# Editing a minibinder against bacterial gluconokinase

Target, bacterial gluconokinase: MSVVRWVVMGVSGCGKSTVGQALATRLQVAFVEGDQFHPPANVAKMSAGLPLDDDDRAGWLLALQAELRRAAEEGVGLVVSCSSLKRRYRDLLRAGDPALRFAHLDGPRELIAARMQARHDHYMPPSLLDSQFRDLEPLQADEAGVTLSITVAPEQLVARILGDE

Starting binder, 65 residues: SEEEANEAIRQFIEHLAAMYKRTGSVEILRAYHKAIHKWIRAQYGEEAAEKLRREFEEFVRRVQQ

The site on the target is mostly helical. F37, H38, P39, P40 and A41 form a largely nonpolar ridge, and A58, G59, W60, L62 and A63 offer a second nonpolar surface beside it. Charged residues border the site, including the acidic cluster of D53, D55 and D56 and, elsewhere, E67 and R70. The binder meets this site with its first two helices.

All structures and binding outcomes described here come from computation, not from experiment.

## Design 1: Y20F + V63L

The predicted outcome of Y20F + V63L for engagement of the target is an improvement on the starting binder. Binder position 20 in helix 1 loses a hydroxyl, and position 63 in helix 3 gains a carbon. Neither touches the target steadily before or after, so contacts do not explain the gain. Both edits are carried forward.

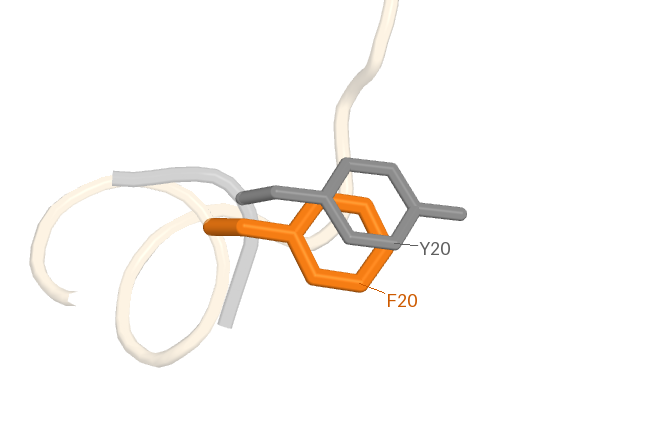
Y20F, with no target residue near enough to draw; in close-ups the old side chain is gray, the new one orange and target residues blue. These views use one predicted model apiece and draw its polar contacts as dashes; the text counts only contacts that most of the models share.

## Design 2: H15F

After H15F, the predicted affinity for the target is much higher. H15, in binder helix 1, lies against target F37, H38, P39 and P40 and hydrogen-bonds to the F37 backbone. Phenylalanine gives up that bond but covers the same residues. A nonpolar ring probably suits these proline and aromatic surfaces better, and it costs less to remove from water. H15F is carried forward.

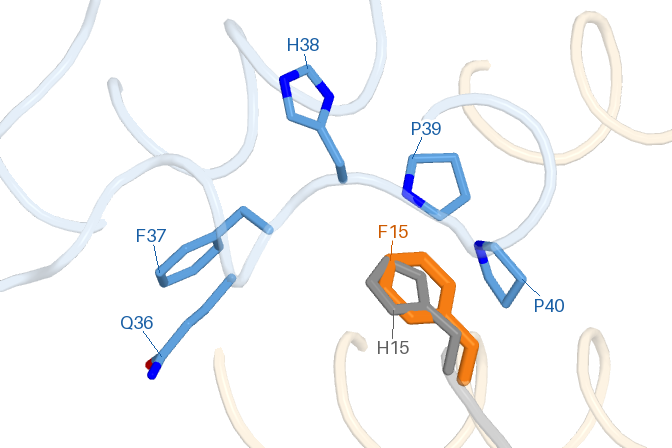
H15F beside target Q36, F37, H38, P39 and P40.

## Design 3: I28V + Y32F

Variant I28V + Y32F has lower predicted affinity than the best design so far. In binder helix 2, V28 still meets target L62 and A63, and F32 still meets P39, G59, W60 and A63. However, the hydrogen bond from Y32 to the target F37 backbone disappears, and binder K34 and W39 lose some packing. The missing hydroxyl is a plausible cause, although the shorter valine may contribute. Neither edit is kept.

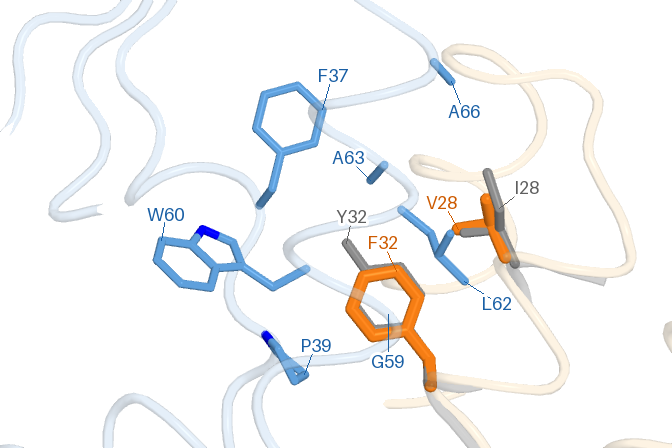
Y32F and I28V with target F37, P39, G59, W60, L62 and A63.

## Design 4: M19F + W39V

The computed outcome of M19F + W39V for target engagement is a large loss. Beforehand, binder M19 rests on target F37, and binder W39 on target A41, A44 and K45. The variant cannot be placed reliably, so its contacts are unknown. A rigid ring at 19 might crowd the interface, or valine at 39 might cover too little. The pair is discarded.

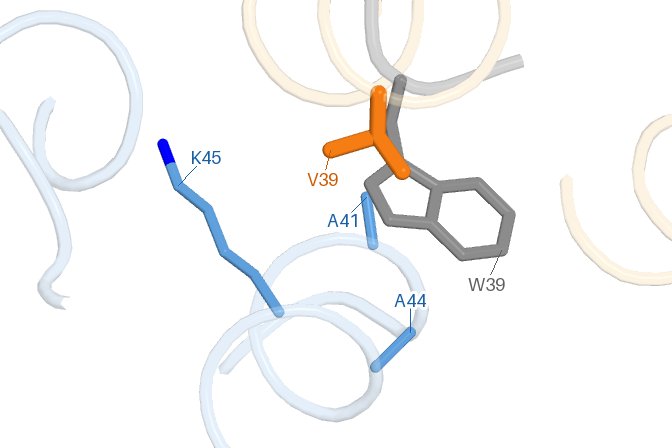
W39V near target A41, A44 and K45.

## Design 5: Y32S + A35H

After Y32S + A35H, the expected affinity is much lower, and no dependable binding geometry emerges. Serine is too short to reproduce the packing and backbone hydrogen bond of binder Y32. Histidine adds bulk where binder A35 only grazes target D55 and D56. Either change could be responsible, and neither is kept.

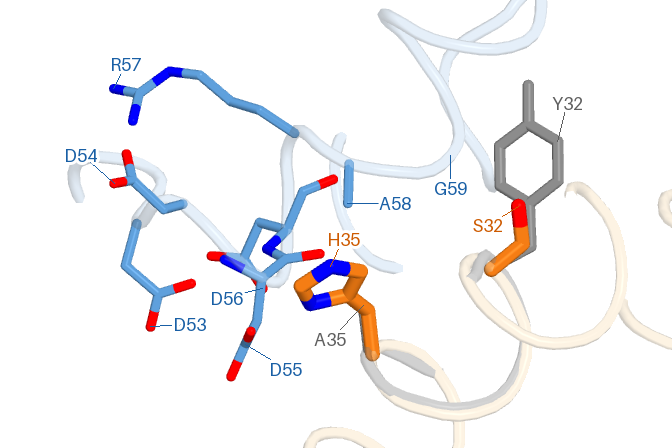
Y32S and A35H laid onto the earlier design's pose, with target residues D53 through G59.

## Design 6: F15D + Y32R

Variant F15D + Y32R falls far below the best design so far in predicted affinity. Its position on the target is uncertain. Both edits replace a binder ring that lies against target P39 with a charged group, and burying charge on a mostly nonpolar surface is likely to be costly. Both are dropped.

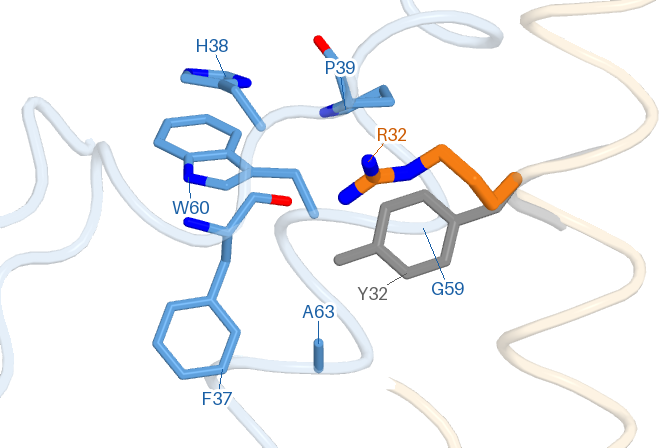
Y32R laid onto the earlier design's pose, with target F37, H38, P39, G59, W60 and A63.

## Design 7: I28M + W39Y

For engagement of the target, the modelled outcome of I28M + W39Y is a loss. Binder M28 retains contact with target L62 and A63, while the smaller ring at 39 reaches target A41 and A44 but no longer K45. Binder T23 also parts from target A63. Thinner packing may explain the result, but neither edit is isolated. The pair is set aside.

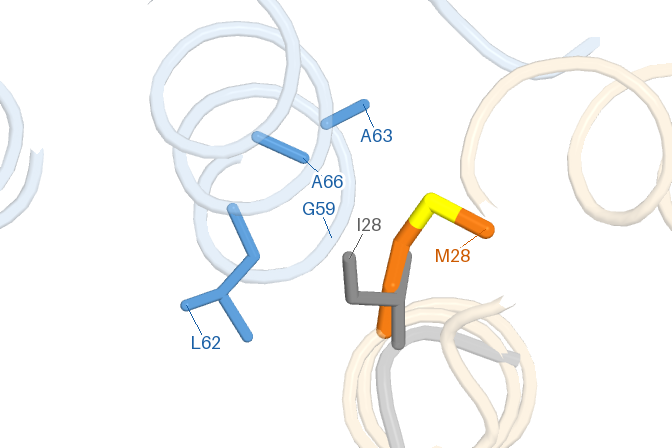
I28M facing target G59, L62, A63 and A66.

## Design 8: R22K + K38R

After R22K + K38R, the predicted affinity is about the same. Lysine at binder position 22 stays against target F37 but loses arginine's salt bridge to E67 and backbone hydrogen bond with R70. Arginine at binder position 38 adds target D56 to the salt bridges with D53 and D55, while approaching the like charge of target K45. These changes may cancel, or each may matter little. The edits are not adopted.

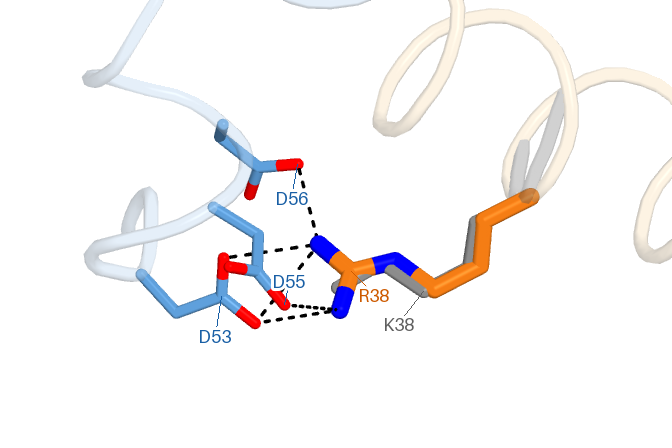
K38R with target D53, D55 and D56.

## Design 9: F12Y

Variant F12Y is similar in computed affinity to the best design so far. Either ring at this position in binder helix 1 lies against target P40 and A41, and the added hydroxyl finds no hydrogen-bond partner on the target. F12 stays.

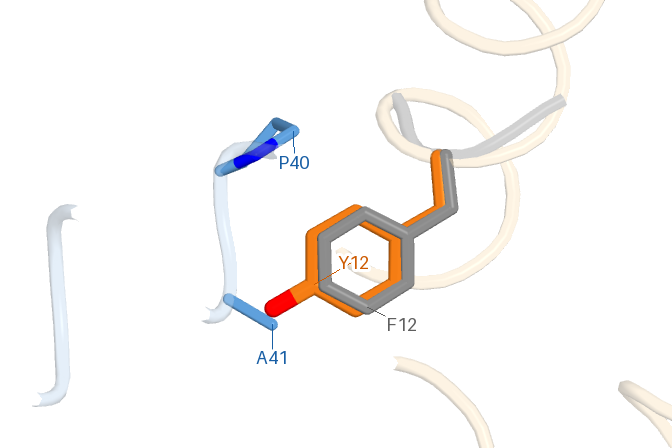
F12Y beside target P40 and A41.

## Design 10: F15T

The predicted outcome of F15T for target engagement is a large loss. Whereas binder F15 spans target F37 through P40, threonine reaches only P40. Binder Y32 also loses target W60 and A63, and binder T23 loses A63. New contacts, from binder E27 to target L62 and binder K38 to target D56, do not compensate. The ring at 15 therefore seems to help seat neighbouring side chains as well, and it is retained.

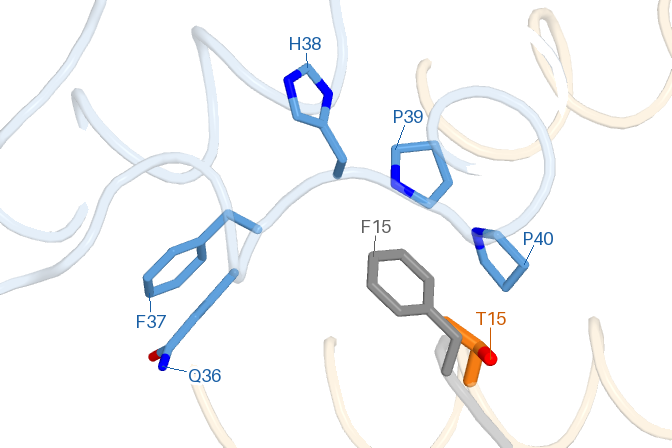
F15T against target residues Q36 through P40.

## Design 11: L16A + W39F

After L16A + W39F, the modelled affinity is essentially unchanged. Binder position 16 has no lasting target contact in either form. F39 gives up tryptophan's contacts with target A41, A44 and K45, and binder I36 leaves target P39. The W39 contacts thus appear dispensable here, a reason for caution in blaming their loss for earlier results. Neither edit is carried forward.

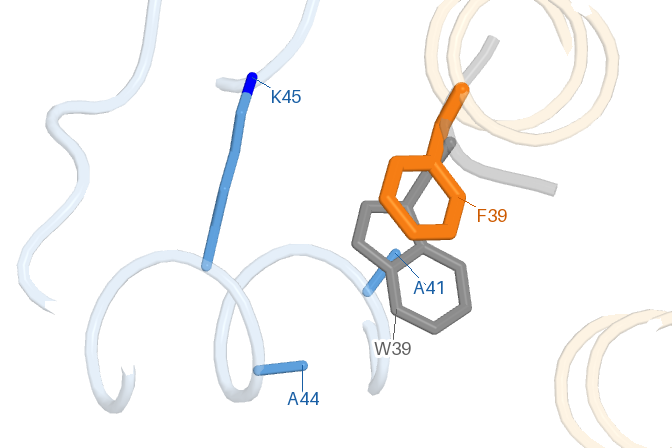
W39F with target A41, A44 and K45.

## Design 12: Y32W

Variant Y32W has much lower predicted affinity than the best design so far. Tryptophan still hydrogen-bonds to the target F37 backbone, but trades packing against target W60 for packing against F37. Binder T23 and W39 lose target A63 and A44, respectively. The larger ring probably fits this space poorly, which suggests that shape matters even when a hydrogen bond survives. Y32 stays.

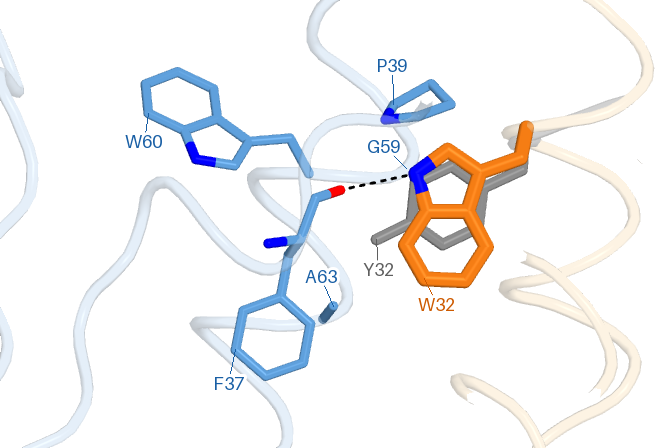
Y32W among target F37, P39, G59, W60 and A63.

## Design 13: R22K + K38Y

The expected outcome of R22K + K38Y for engagement is a large loss, with no trustworthy model of the complex. Tyrosine cannot form the salt bridges that binder K38 makes with target D53 and D55. Because R22K is tolerated alongside K38R, the lost charge at 38 is a reasonable suspect, though the two edits may act together. Both are discarded.

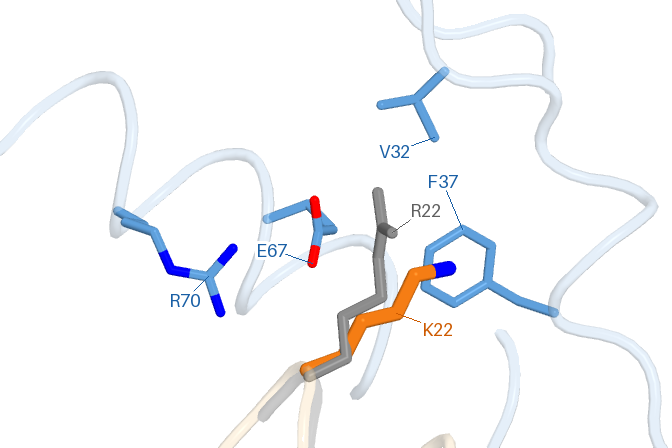
R22K laid onto the earlier design's pose, with target V32, F37, E67 and R70.

## Design 14: F12G + I28M

After F12G + I28M, the computed affinity is about the same. Glycine at binder position 12 abandons target P40 and A41, and binder M28 touches target A63 but not L62. Elsewhere, binder T23 loses target A63, binder A35 gains target D56, and binder K38 moves a salt bridge from target D55 to D56. The ring at 12 seems inessential in this combination. The edits are not kept.

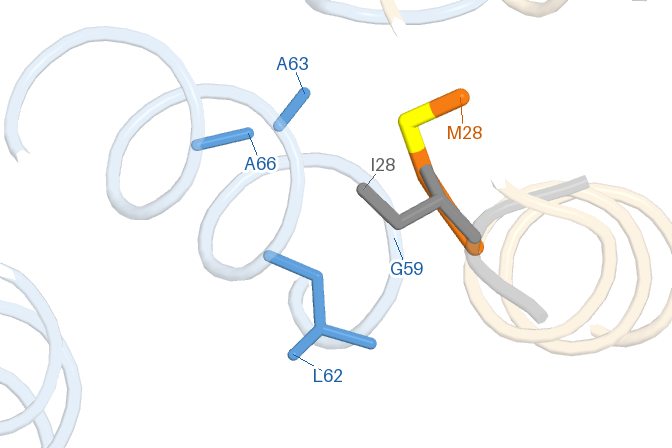
I28M near target G59, L62, A63 and A66.

## Design 15: R22K + I28F

Variant R22K + I28F is predicted to bind much more weakly than the best design so far. Binder K22 again lacks the links to target E67 and R70. Binder F28 meets target L62 and A63, but binder T23 and Y32 both lose A63, and binder W39 loses target A44. The bulky ring may prop the surfaces apart, although its effect is not separated from that of R22K. The pair is dropped.

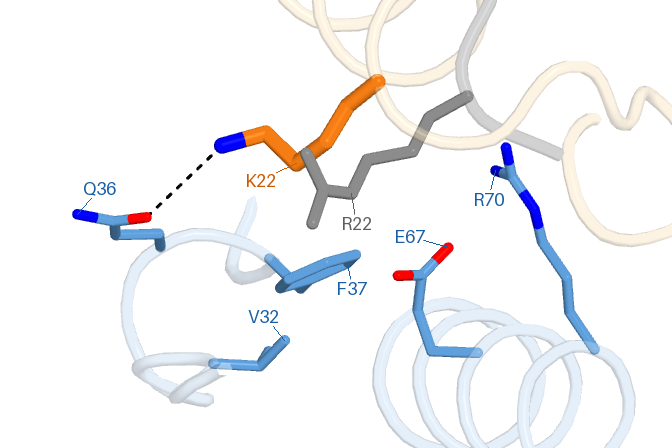
R22K with target V32, Q36, F37, E67 and R70.

## Design 16: F20Y + H33F

The predicted outcome of F20Y + H33F for target engagement is no appreciable change. Neither binder position contacts the target consistently, before or after. Restoring tyrosine at 20 carries no evident cost, but with H33F also present, this does not settle which edit helps in design 1. F20 and H33 remain.

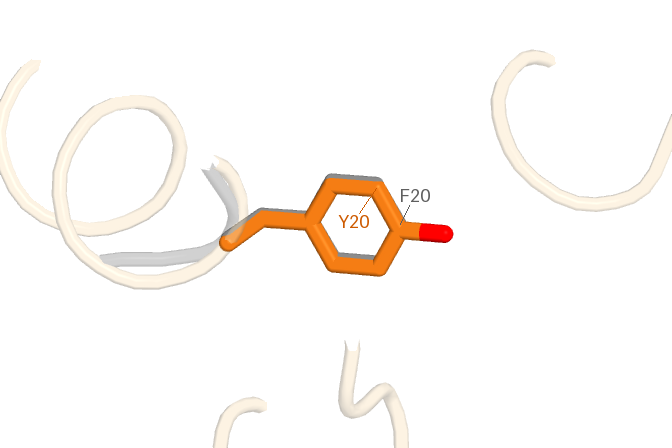
F20Y, with no target residue close enough to draw.

## Design 17: F15I + T23V

After F15I + T23V, the expected affinity is far lower, and the binder's placement is unresolved. Isoleucine is nonpolar, but its branched shape may not cover target F37 through P40 as a flat ring does. Valine removes the hydroxyl of binder T23, next to target A63, and could also contribute. Neither edit is retained.

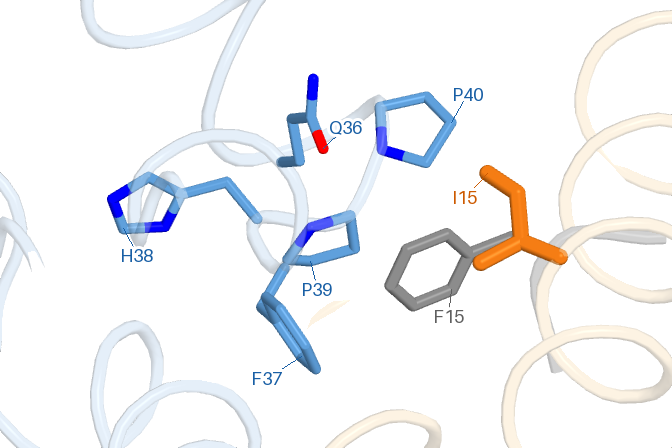
F15I laid onto the earlier design's pose, with target residues Q36 through P40.

## Design 18: A35G + I36E

Variant A35G + I36E has higher predicted affinity than the best design so far. In binder helix 2, G35 only brushes target D55 and D56, as alanine does. Position 36 changes partners: isoleucine rests on target P39, whereas glutamate lies against target A41 and hydrogen-bonds to its backbone. A carboxylate is a good acceptor for an exposed backbone NH, so this bond may underlie the gain, though a role for glycine cannot be excluded. Both edits are carried forward.

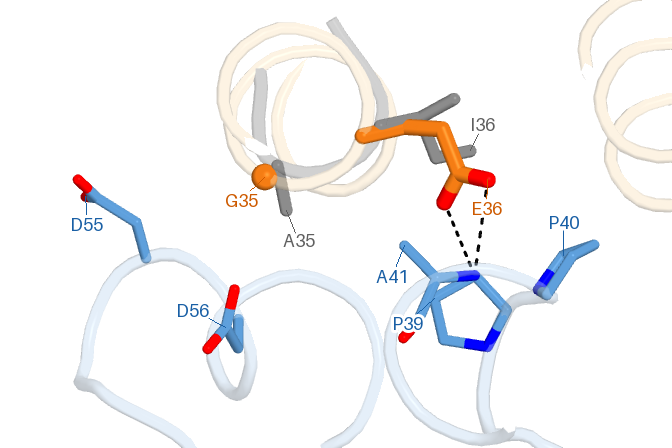
I36E and A35G with target P39, P40, A41, D55 and D56.

## Design 19: F15Q

The modelled outcome of F15Q for engagement of the target is a loss. Glutamine forms a hydrogen bond to the backbone of target H38 but gives up the ring's packing across target F37 through P40. As with histidine, a polar bond here appears to be worth less than broad nonpolar contact. F15 stays.

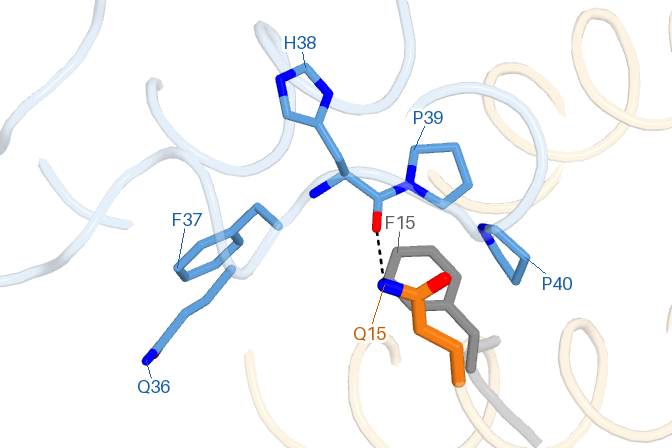
F15Q beside target Q36, F37, H38, P39 and P40.

## The combined edits: H15F + Y20F + A35G + I36E + V63L

The best design overall is design 18. It is predicted to bind far better than the starting binder, and its interface is modelled with confidence.

Final sequence: SEEEANEAIRQFIEFLAAMFKRTGSVEILRAYHKGEHKWIRAQYGEEAAEKLRREFEEFVRRLQQ

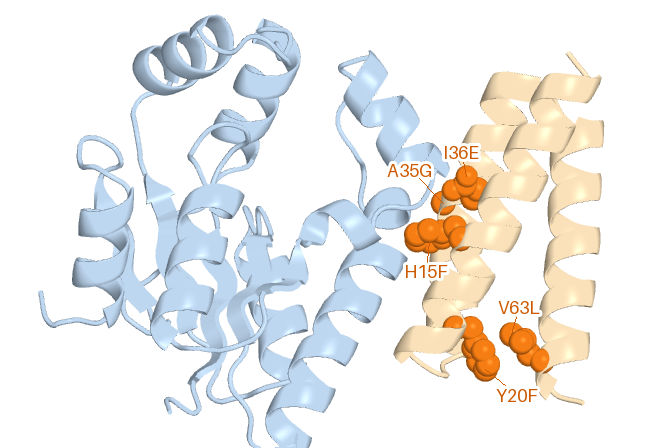
The final complex, with the target pale blue, the binder pale orange and side chains that differ from the start as orange spheres.

## What this target wants from a binder

The predictions favor an interface built on aromatic residues at binder positions 15 and 32. At 15 they favor phenylalanine, spread across target F37 through P40, over histidine, threonine or glutamine. At 32 they favor tyrosine, which fits against target P39, G59, W60 and A63 while hydrogen-bonding to the F37 backbone.

Around these, the favored binder keeps M19 on target F37 and a medium-sized aliphatic residue, I28, on target L62 and A63. Its positive side chains, R22 and K38, face target E67 and the aspartate cluster, respectively. Glutamate at 36, introduced together with glycine at 35, reaches the target A41 backbone. Binder position 12 is more forgiving, and 39 accepts phenylalanine in the pairing tried, although variants with tyrosine or valine there fare worse.

The predictions most directly disfavor a small or polar residue at binder position 15 and tryptophan at 32. With less certainty, because the evidence comes from paired edits, they also disfavor charge at 15 or 32, isoleucine at 15, phenylalanine or serine at 32, a bulky ring at 19 or 28, and removal of the positive charge at 38.